A binder at this site faces a mixed surface: helices that set greasy and aromatic side chains beside charged ones, and a loop that offers backbone for hydrogen bonding. Covering nonpolar surface is generally favorable, but any polar group stripped of water needs a new partner.

The target is a YggT family protein from Bacillales: MGSTILQFGQYIFDVYYWLILIAIFGSWFPQFQSSKVGVWVYKLVEPYLNLFRRFIPPLGAIDFSPIIALFAFRFLRGFALEGLRQSLNMIGA

The starting binder is a nanobody: QVQLQESGGGLVQAGGSLRLSCAASERTLGDFKVGWFRQAPGREREFLAQIRAGSDATYYAESVKDRTTISRDNAKNTVYLEMNNLNADDTGIYFCAAGQGFFGPSPGIFAYWGQGTQVTVSS

Folding the sequences together gives this model.
Amino acid sequence: MGSTILQFGQYIFDVYYWLILIAIFGSWFPQFQSSKVGVWVYKLVEPYLNLFRRFIPPLGAIDFSPIIALFAFRFLRGFALEGLRQSLNMIGA
Amino acid sequence: QVQLQESGGGLVQAGGSLRLSCAASERTLGDFKVGWFRQAPGREREFLAQIRAGSDATYYAESVKDRTTISRDNAKNTVYLEMNNLNADDTGIYFCAAGQGFFGPSPGIFAYWGQGTQVTVSS
């Protein structure tokens, strides 16, 4: 039970990581941005990116906060999954 | 889908000021990078200003930065362009554009465009 829940958690974090990557690459392609898939990707990802935009100034015309957000997500993933593992251990799962 | 509508164009005296509005429907402009461009007759579209997605950070073309201001009002879902000290070279069609491009002010990365508003500067 606990191992399956942890694997599912890893899968969800990895999917969101790939969504962030897709958004970064899609930023060069207006056809993708206006597509149904593209609209959905940016709706899911923009709330996370906006957290970083509040604190990270742009470099001229370039917004590098998505790059910082991507790097930060790796640490958030690790922290969140360790917390989940400990919680599952506490309930005997 | 984002539908952009420019307004505020018209005839302006040389030395005067211009305030253009770009209003959006269906989606919040606050989540988009919004830019203003202009196109003089027989010329290519020229970048003027942009405002960052998710913040009020701005970037201006060197040729107009001293007299141009871009701003956003999320309550009205509108982006404004103010330009002072106008001259005849500022005559043209002004476009607003929106996209989620993180890089550069190129028109090629903006996904949504308005129809444009004519601005004519008289002497």
């Amino acid at each position: 039970m606990g191992s399956t829940i942890l694997q599912f958690g890893q899968y969800i974090f990895d999917v969101y990581y790939w969504l962030i990557l897709i958004a970064i690459f899609g930023s060069w392609f207006p056809q993708f941005q206006s597509s149904k898939v593209g609209v959905w990707v940016y709706k899911l990802v923009e709330p996370y990116l906006n957290l970083f935009r509040r604190f990270i100034p742009p470099l001229g015309a370039i917004d590098f906060s998505p790059i910082i957000a991507l790097f930060a997500f790796r640490f958030l993933r690790g922290f969140a999954l360790e917390g989940l593992r400990q919680s599952l251990n506490m309930i005997g799962a | 889908q984002v539908q952009l509508q420019e307004s505020g164009g018209g005839l302006v005296q040389a030395g005067g000021s211009l305030r253009l509005s770009c209003a959006a429907s269906e989606r919040t402009l606050g989540d988009f990078k919004v830019g203003w461009f202009r196109q003089a007759p027989g010329r290519e579209r020229e970048f003027l200003a942009q405002i960052r997605a998710g913040s009020d950070a701005t970037y201006y073309a060197e040729s107009v930065k001293d007299r141009t201001t871009i701003s956003r009002d999320n309550a009205k879902n509108t982006v404004y362009l103010e330009m002072n000290n106008l001259n005849a070279d500022d005559t043209g069609i002004y476009f607003c554009a929106a996209g989620q491009g993180f890089f550069g002010p190129s028109p090629g990365i903006f996904a949504y465009w308005g129809q444009g508003t004519q601005v004519t500067v008289s002497s």

Nanobody residues are numbered sequentially along the chain, not by an antibody scheme. All structures and binding effects here come from computation, not experiment. Each trial modifies the reference, the best design so far, and is compared with it. Substitutions always belong to the binder.

Trial 1, Phe102Trp/Tyr112Arg, underperforms in silico. In CDR3, Phe102 rests against target Ile24, Ser27, Leu49 and Pro66, and pairs backbones with Asp63. Tryptophan keeps that pairing but leaves Ser27 and Leu49 for Trp28, Ile62 and Ile67, while binder Phe103 loses Ile62. Arg112 only grazes target Ser34, which tyrosine covered. Either the larger ring or the lost cover could be responsible.

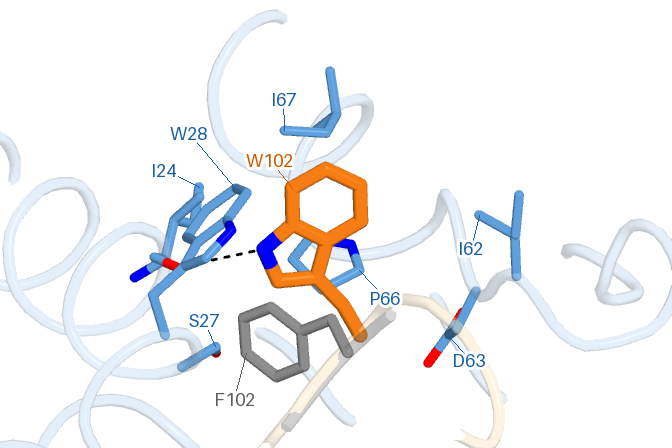
Phe102Trp near target Ile24, Trp28 and Pro66, with the old side chain gray, the new one orange and target residues blue. In every panel, a dashed line is a polar contact in that particular model; some don't hold up in repeat predictions, and the text doesn't count them.

In trial 2, Ser55Asp/Gly101Lys, computed binding falls sharply. Ser55 in CDR2 lies at the edge of target Arg53, and Gly101 in CDR3 skims Ser27 and Gln33. The variant has no reliable pose, so its contacts cannot tell us why.

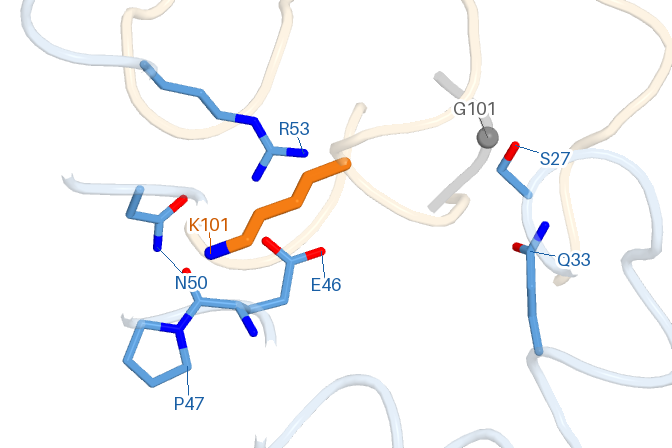
Gly101Lys laid onto the reference pose, near target Ser27, Gln33 and Glu46.

Trial 3, Asp31Glu/Gly101Asp, ranks worse. Asp31 in CDR1 is marginal to target Glu46 and Asn50, and again no dependable complex emerges. With both charges now tried at 101, we may suspect a need for glycine's small size or flexibility.

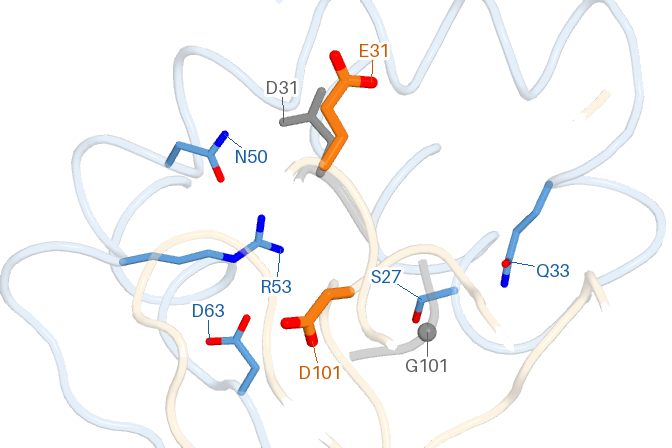
Gly101Asp and Asp31Glu laid onto the reference pose, near target Ser27, Gln33 and Asn50.

Arg52Phe/Tyr59Val, trial 4, is expected to reduce affinity. Both CDR2 residues normally meet the target loop: Arg52 forms a salt bridge with Asp63, and Tyr59 lies over Gly60 and Ala61. The substitutions remove the charge and shorten the cover, but the new pose is too uncertain to interpret.

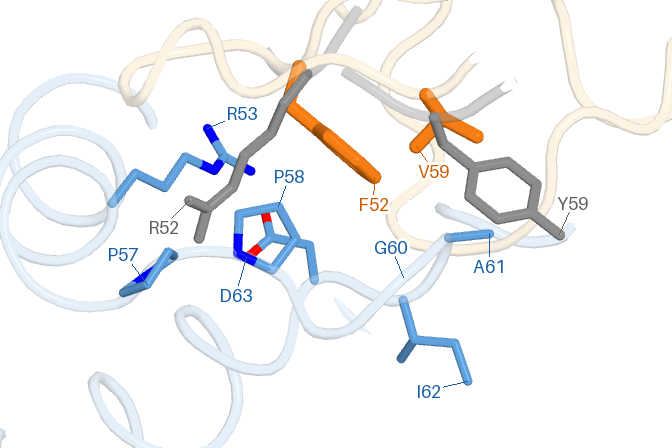
Arg52Phe and Tyr59Val beside target Pro58, Gly60, Ala61 and Asp63.

Trial 5, Gln100Arg/Ile109Leu, ranks about level with the reference. Arginine retains glutamine's contacts with target Gln33 and Tyr42 and adds a salt bridge to Glu46. Leu109 reaches target Trp28, which isoleucine only brushed. These additions bring no net gain, perhaps because pairing charges barely repays the cost of removing their water.

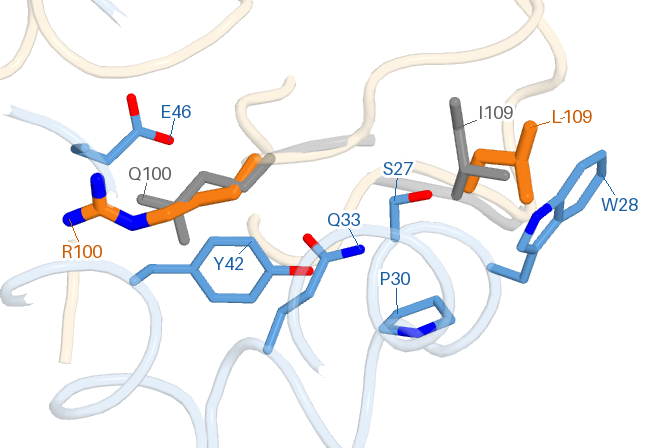
Gln100Arg and Ile109Leu near target Trp28, Gln33, Tyr42 and Glu46.

With Arg52Phe/Gln100Arg in trial 6, computed binding is essentially unchanged. Arg100 again pairs with target Glu46. Phe52 gives up the Asp63 salt bridge and hydrogen bonds to Ile56 and Ser65, but escapes the like charge of target Arg53 and lies against Pro58, Ala61 and Asp63. Phenylalanine seems tolerable here, which casts suspicion on Tyr59Val in trial 4.

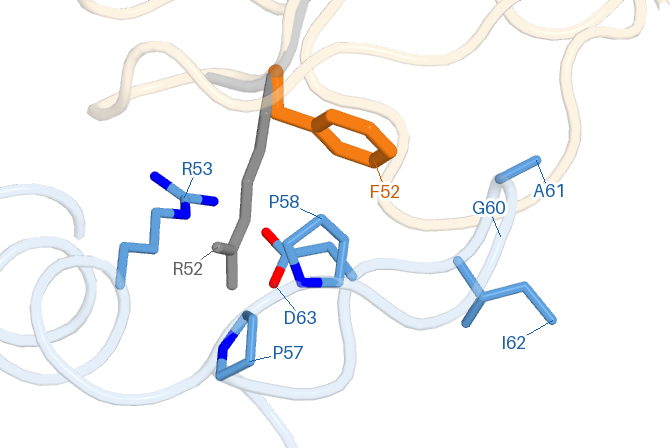
Arg52Phe near target Arg53, Pro58, Ala61 and Asp63.

Trial 7, Gly101Tyr/Ala111His, ranks far worse. Ala111 in CDR3 nestles against target Pro30 and Gln33. Both substitutions put rings where there was little or no side chain, so crowding is plausible, although there is no trustworthy pose to confirm it.

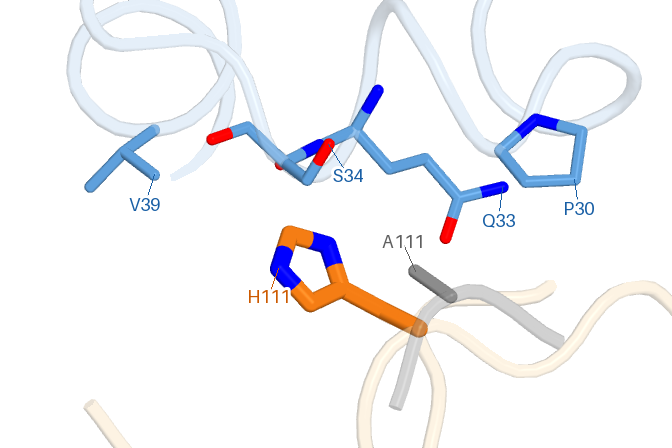
Ala111His near target Pro30, Gln33 and Ser34.

Computed binding goes down in trial 8, Phe103Leu/Ala111Ile. Phe103 normally contacts target Trp28 and Ile62. Leucine offers less surface to that nonpolar patch, while isoleucine adds branching at 111. The placement of the variant is unresolved, and either change could matter.

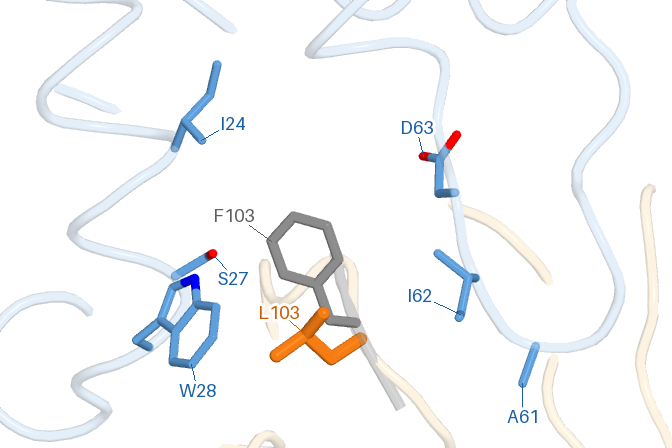
Phe103Leu near target Ile24, Trp28 and Ile62.

Ile109Leu/Ala111Glu, trial 9, underperforms badly in silico and yields no credible pose. Since Leu109 was tolerated in trial 5, glutamate is the likelier cause. The space beside target Pro30 and Gln33 may admit little more than a methyl group.

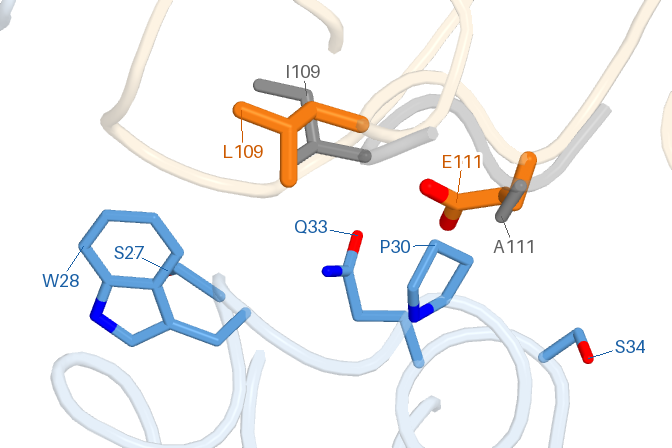
Ala111Glu and Ile109Leu near target Trp28, Pro30 and Gln33.

Trial 10, Gln100Phe/Pro105Lys, is expected to enhance affinity. Phe100 preserves the backbone hydrogen bond to target Gln33 and spreads across Gln33, Tyr42 and now Glu46. Lys105 touches target Ala61 less than proline did, but binder Gly104 gains a backbone hydrogen bond to Ala61, and Phe103 reaches Ile67. Aromatic packing and a freer CDR3 backbone may both contribute. This design becomes the reference.

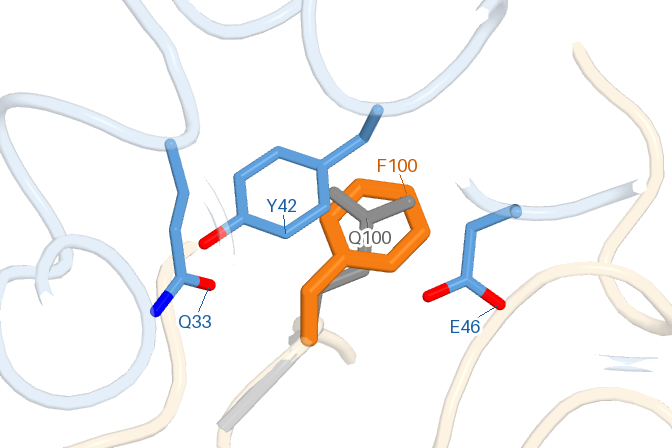
Gln100Phe beside target Gln33, Tyr42 and Glu46.

Trial 11, Gly108Asp/Phe110Glu, makes no clear difference to computed binding. Both CDR3 positions stay peripheral to target Pro30, so the acids can probably remain in water. Gln50 in the binder gains packing with Ala61, while the backbone bonds from Gly104 to Ala61 and Ile109 to Gln33 disappear. The reference stays.

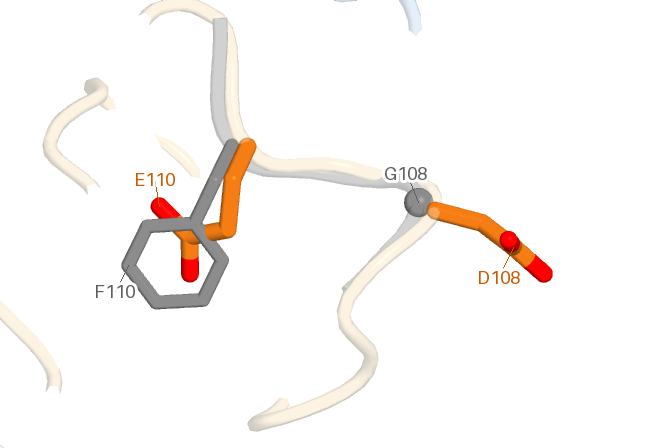
Gly108Asp and Phe110Glu, with no target residue close enough to be drawn.

Ala57Gly/Ile109Phe ranks much worse in trial 12. Glycine removes the CDR2 methyl group that met target Pro58. Phe109 contacts target Trp28 but lacks isoleucine's backbone bond to Gln33, and binder Phe102 and Phe103 lose Leu49 and Ile24, respectively. The bulky ring may displace CDR3, though the lost methyl could also be costly.

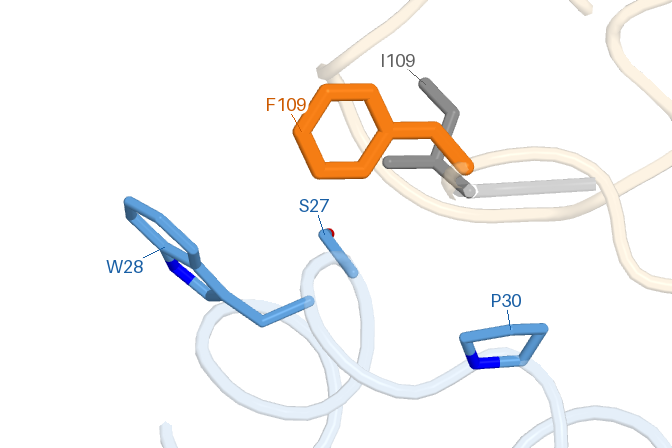
Ile109Phe near target Ser27, Trp28 and Pro30.

Trial 13, Arg52Phe/Phe110Tyr, outperforms the reference in silico. Phe52 again trades polar bonds and a nearby like charge for packing on target Pro58, Ala61 and Asp63. Tyr110, like phenylalanine, hardly reaches Pro30. Elsewhere, binder Ser55 settles against Arg53 and Ile109 against Trp28. Because Phe52 brought no gain in trial 6, any benefit from it seems to depend on the accompanying residues. Both substitutions are carried forward.

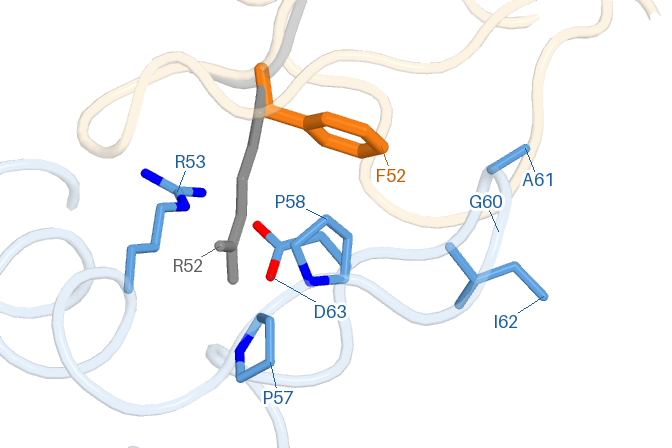
Arg52Phe beside target Arg53, Pro58, Ala61 and Asp63.

In trial 14, Phe102Gln/Gly104Ser is expected to reduce affinity greatly. Gln102 retains only target Pro66, losing Ile24, Ser27, Leu49 and the backbone pairing with Asp63. Ser104 loses glycine's bond to Ala61, and binder Gln50 loses its bond there too. An amide probably suits this largely nonpolar pocket poorly, and serine may disturb the neighboring backbone.

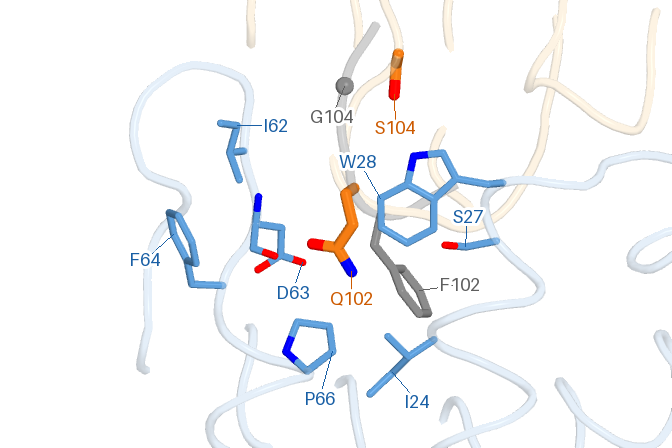
Phe102Gln and Gly104Ser near target Ile24, Ser27, Asp63 and Pro66.

Computed binding drops steeply in trial 15, Tyr110Lys/Tyr112Glu, and no convincing pose remains. Position 110 accepted a charge in trial 11, although an opposite one. Suspicion therefore leans toward losing the Tyr112 ring from target Ser34, as also happened in trial 1.

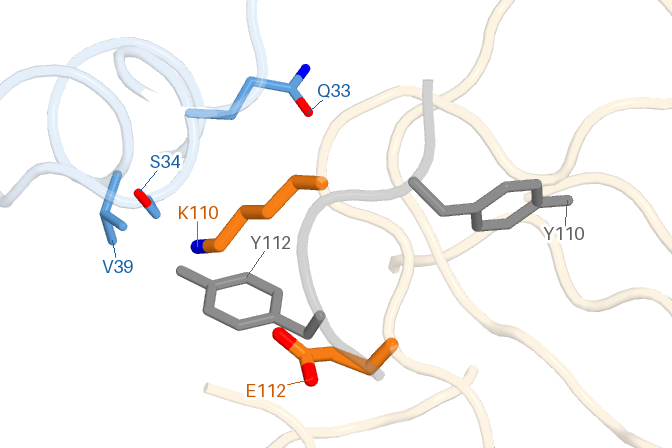
Tyr110Lys and Tyr112Glu near target Gln33, Ser34 and Val39.

Trial 16, Ser55Glu/Phe102Val, ranks far below the reference. Glu55 shifts from target Arg53 to Arg54 without forming a salt bridge. Val102 keeps Ser27, Pro66 and the Asp63 backbone pairing but no longer reaches Ile24 or Leu49, and binder residues 104 and 105 lose Ala61. Being nonpolar appears insufficient at 102 if the side chain cannot span the pocket.

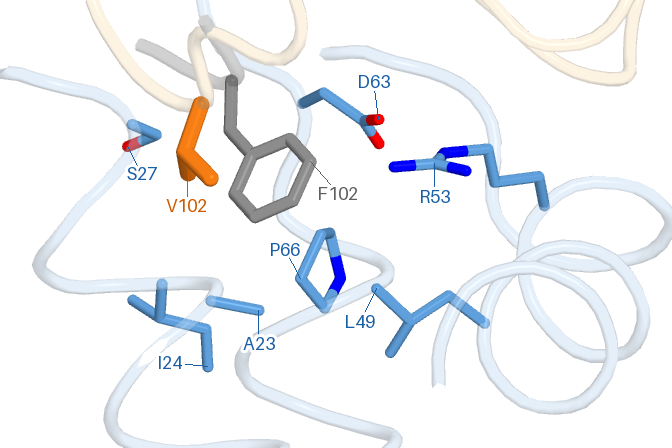
Phe102Val among target Ile24, Ser27, Leu49 and Pro66.

Tyr110Asp/Ala111Pro, trial 17, underperforms by a wide margin in silico. Proline constrains the backbone and removes its amide hydrogen where alanine met target Pro30 and Gln33. No reliable pose shows the consequences, but an acid was tolerated at 110 earlier, whereas every variant replacing Ala111 has ranked worse.

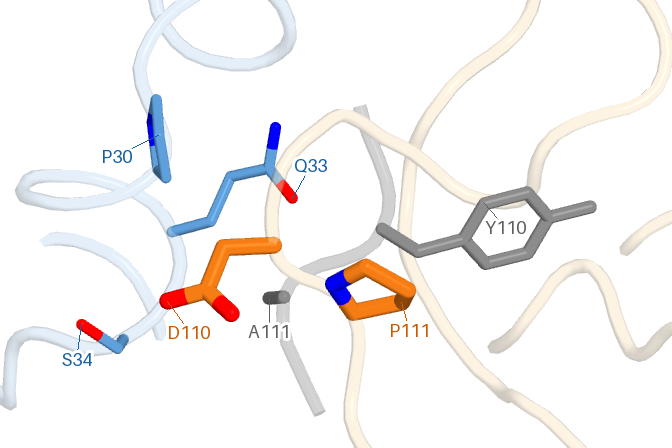
Ala111Pro and Tyr110Asp near target Pro30, Gln33 and Ser34.

Computed binding goes up in trial 18, Ser55Ala/Phe102Tyr. Tyr102 keeps phenylalanine's packing and backbone pairing, adds contact with target Tyr42, and hydrogen-bonds to Glu46. Ala55 only skims target Arg53 and Arg54. A hydroxyl that finds a partner without disturbing the ring is an appealing explanation, although the substitutions were not tested separately. Both are kept.

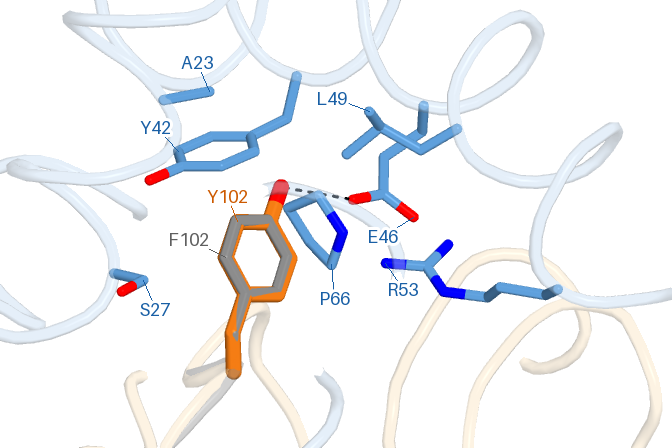
Phe102Tyr among target Tyr42, Glu46, Leu49 and Pro66.

The best design overall carries Arg52Phe/Ser55Ala/Gln100Phe/Phe102Tyr/Pro105Lys/Phe110Tyr. It ranks far better than the start, and its interface is predicted with confidence.

Its sequence is: QVQLQESGGGLVQAGGSLRLSCAASERTLGDFKVGWFRQAPGREREFLAQIFAGADATYYAESVKDRTTISRDNAKNTVYLEMNNLNADDTGIYFCAAGFGYFGKSPGIYAYWGQGTQVTVSS

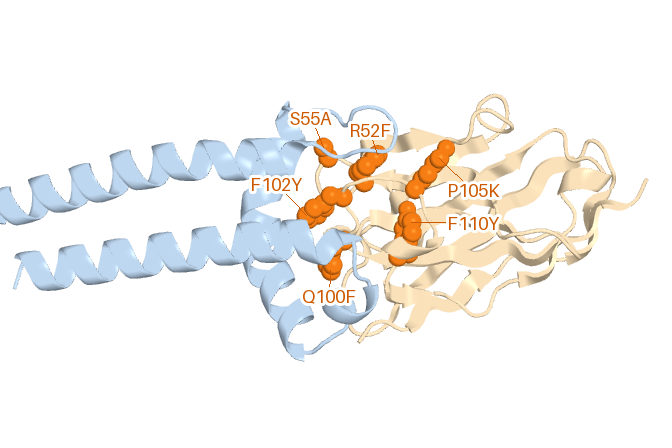
The whole final complex, with the target pale blue, the binder pale orange and side chains that differ from the start as orange spheres.

The predictions favor an interface carried by aromatic residues in CDR3. Binder position 102 suits a six-membered ring spanning target Ile24, Leu49 and Pro66, with tyrosine also reaching Glu46. Phe100 covers target Tyr42, Phe103 meets Trp28 and nearby isoleucines, and Tyr112 covers Ser34. From CDR2, Phe52, Ala57 and Tyr59 line the target loop, while backbone bonds from CDR3 to Gln33, Ala61 and Asp63 help set the pose.

They also favor keeping Gly101, Gly104 and Ala111 small, and an aliphatic side chain at 109. Positions 108 and 110 appear more forgiving. Avoid bulk or charge at 101 and 111, shrinking or greatly enlarging the ring at 102, and counting on an added salt bridge to raise predicted affinity. Because every substitution came paired with another, each of these preferences remains an inference.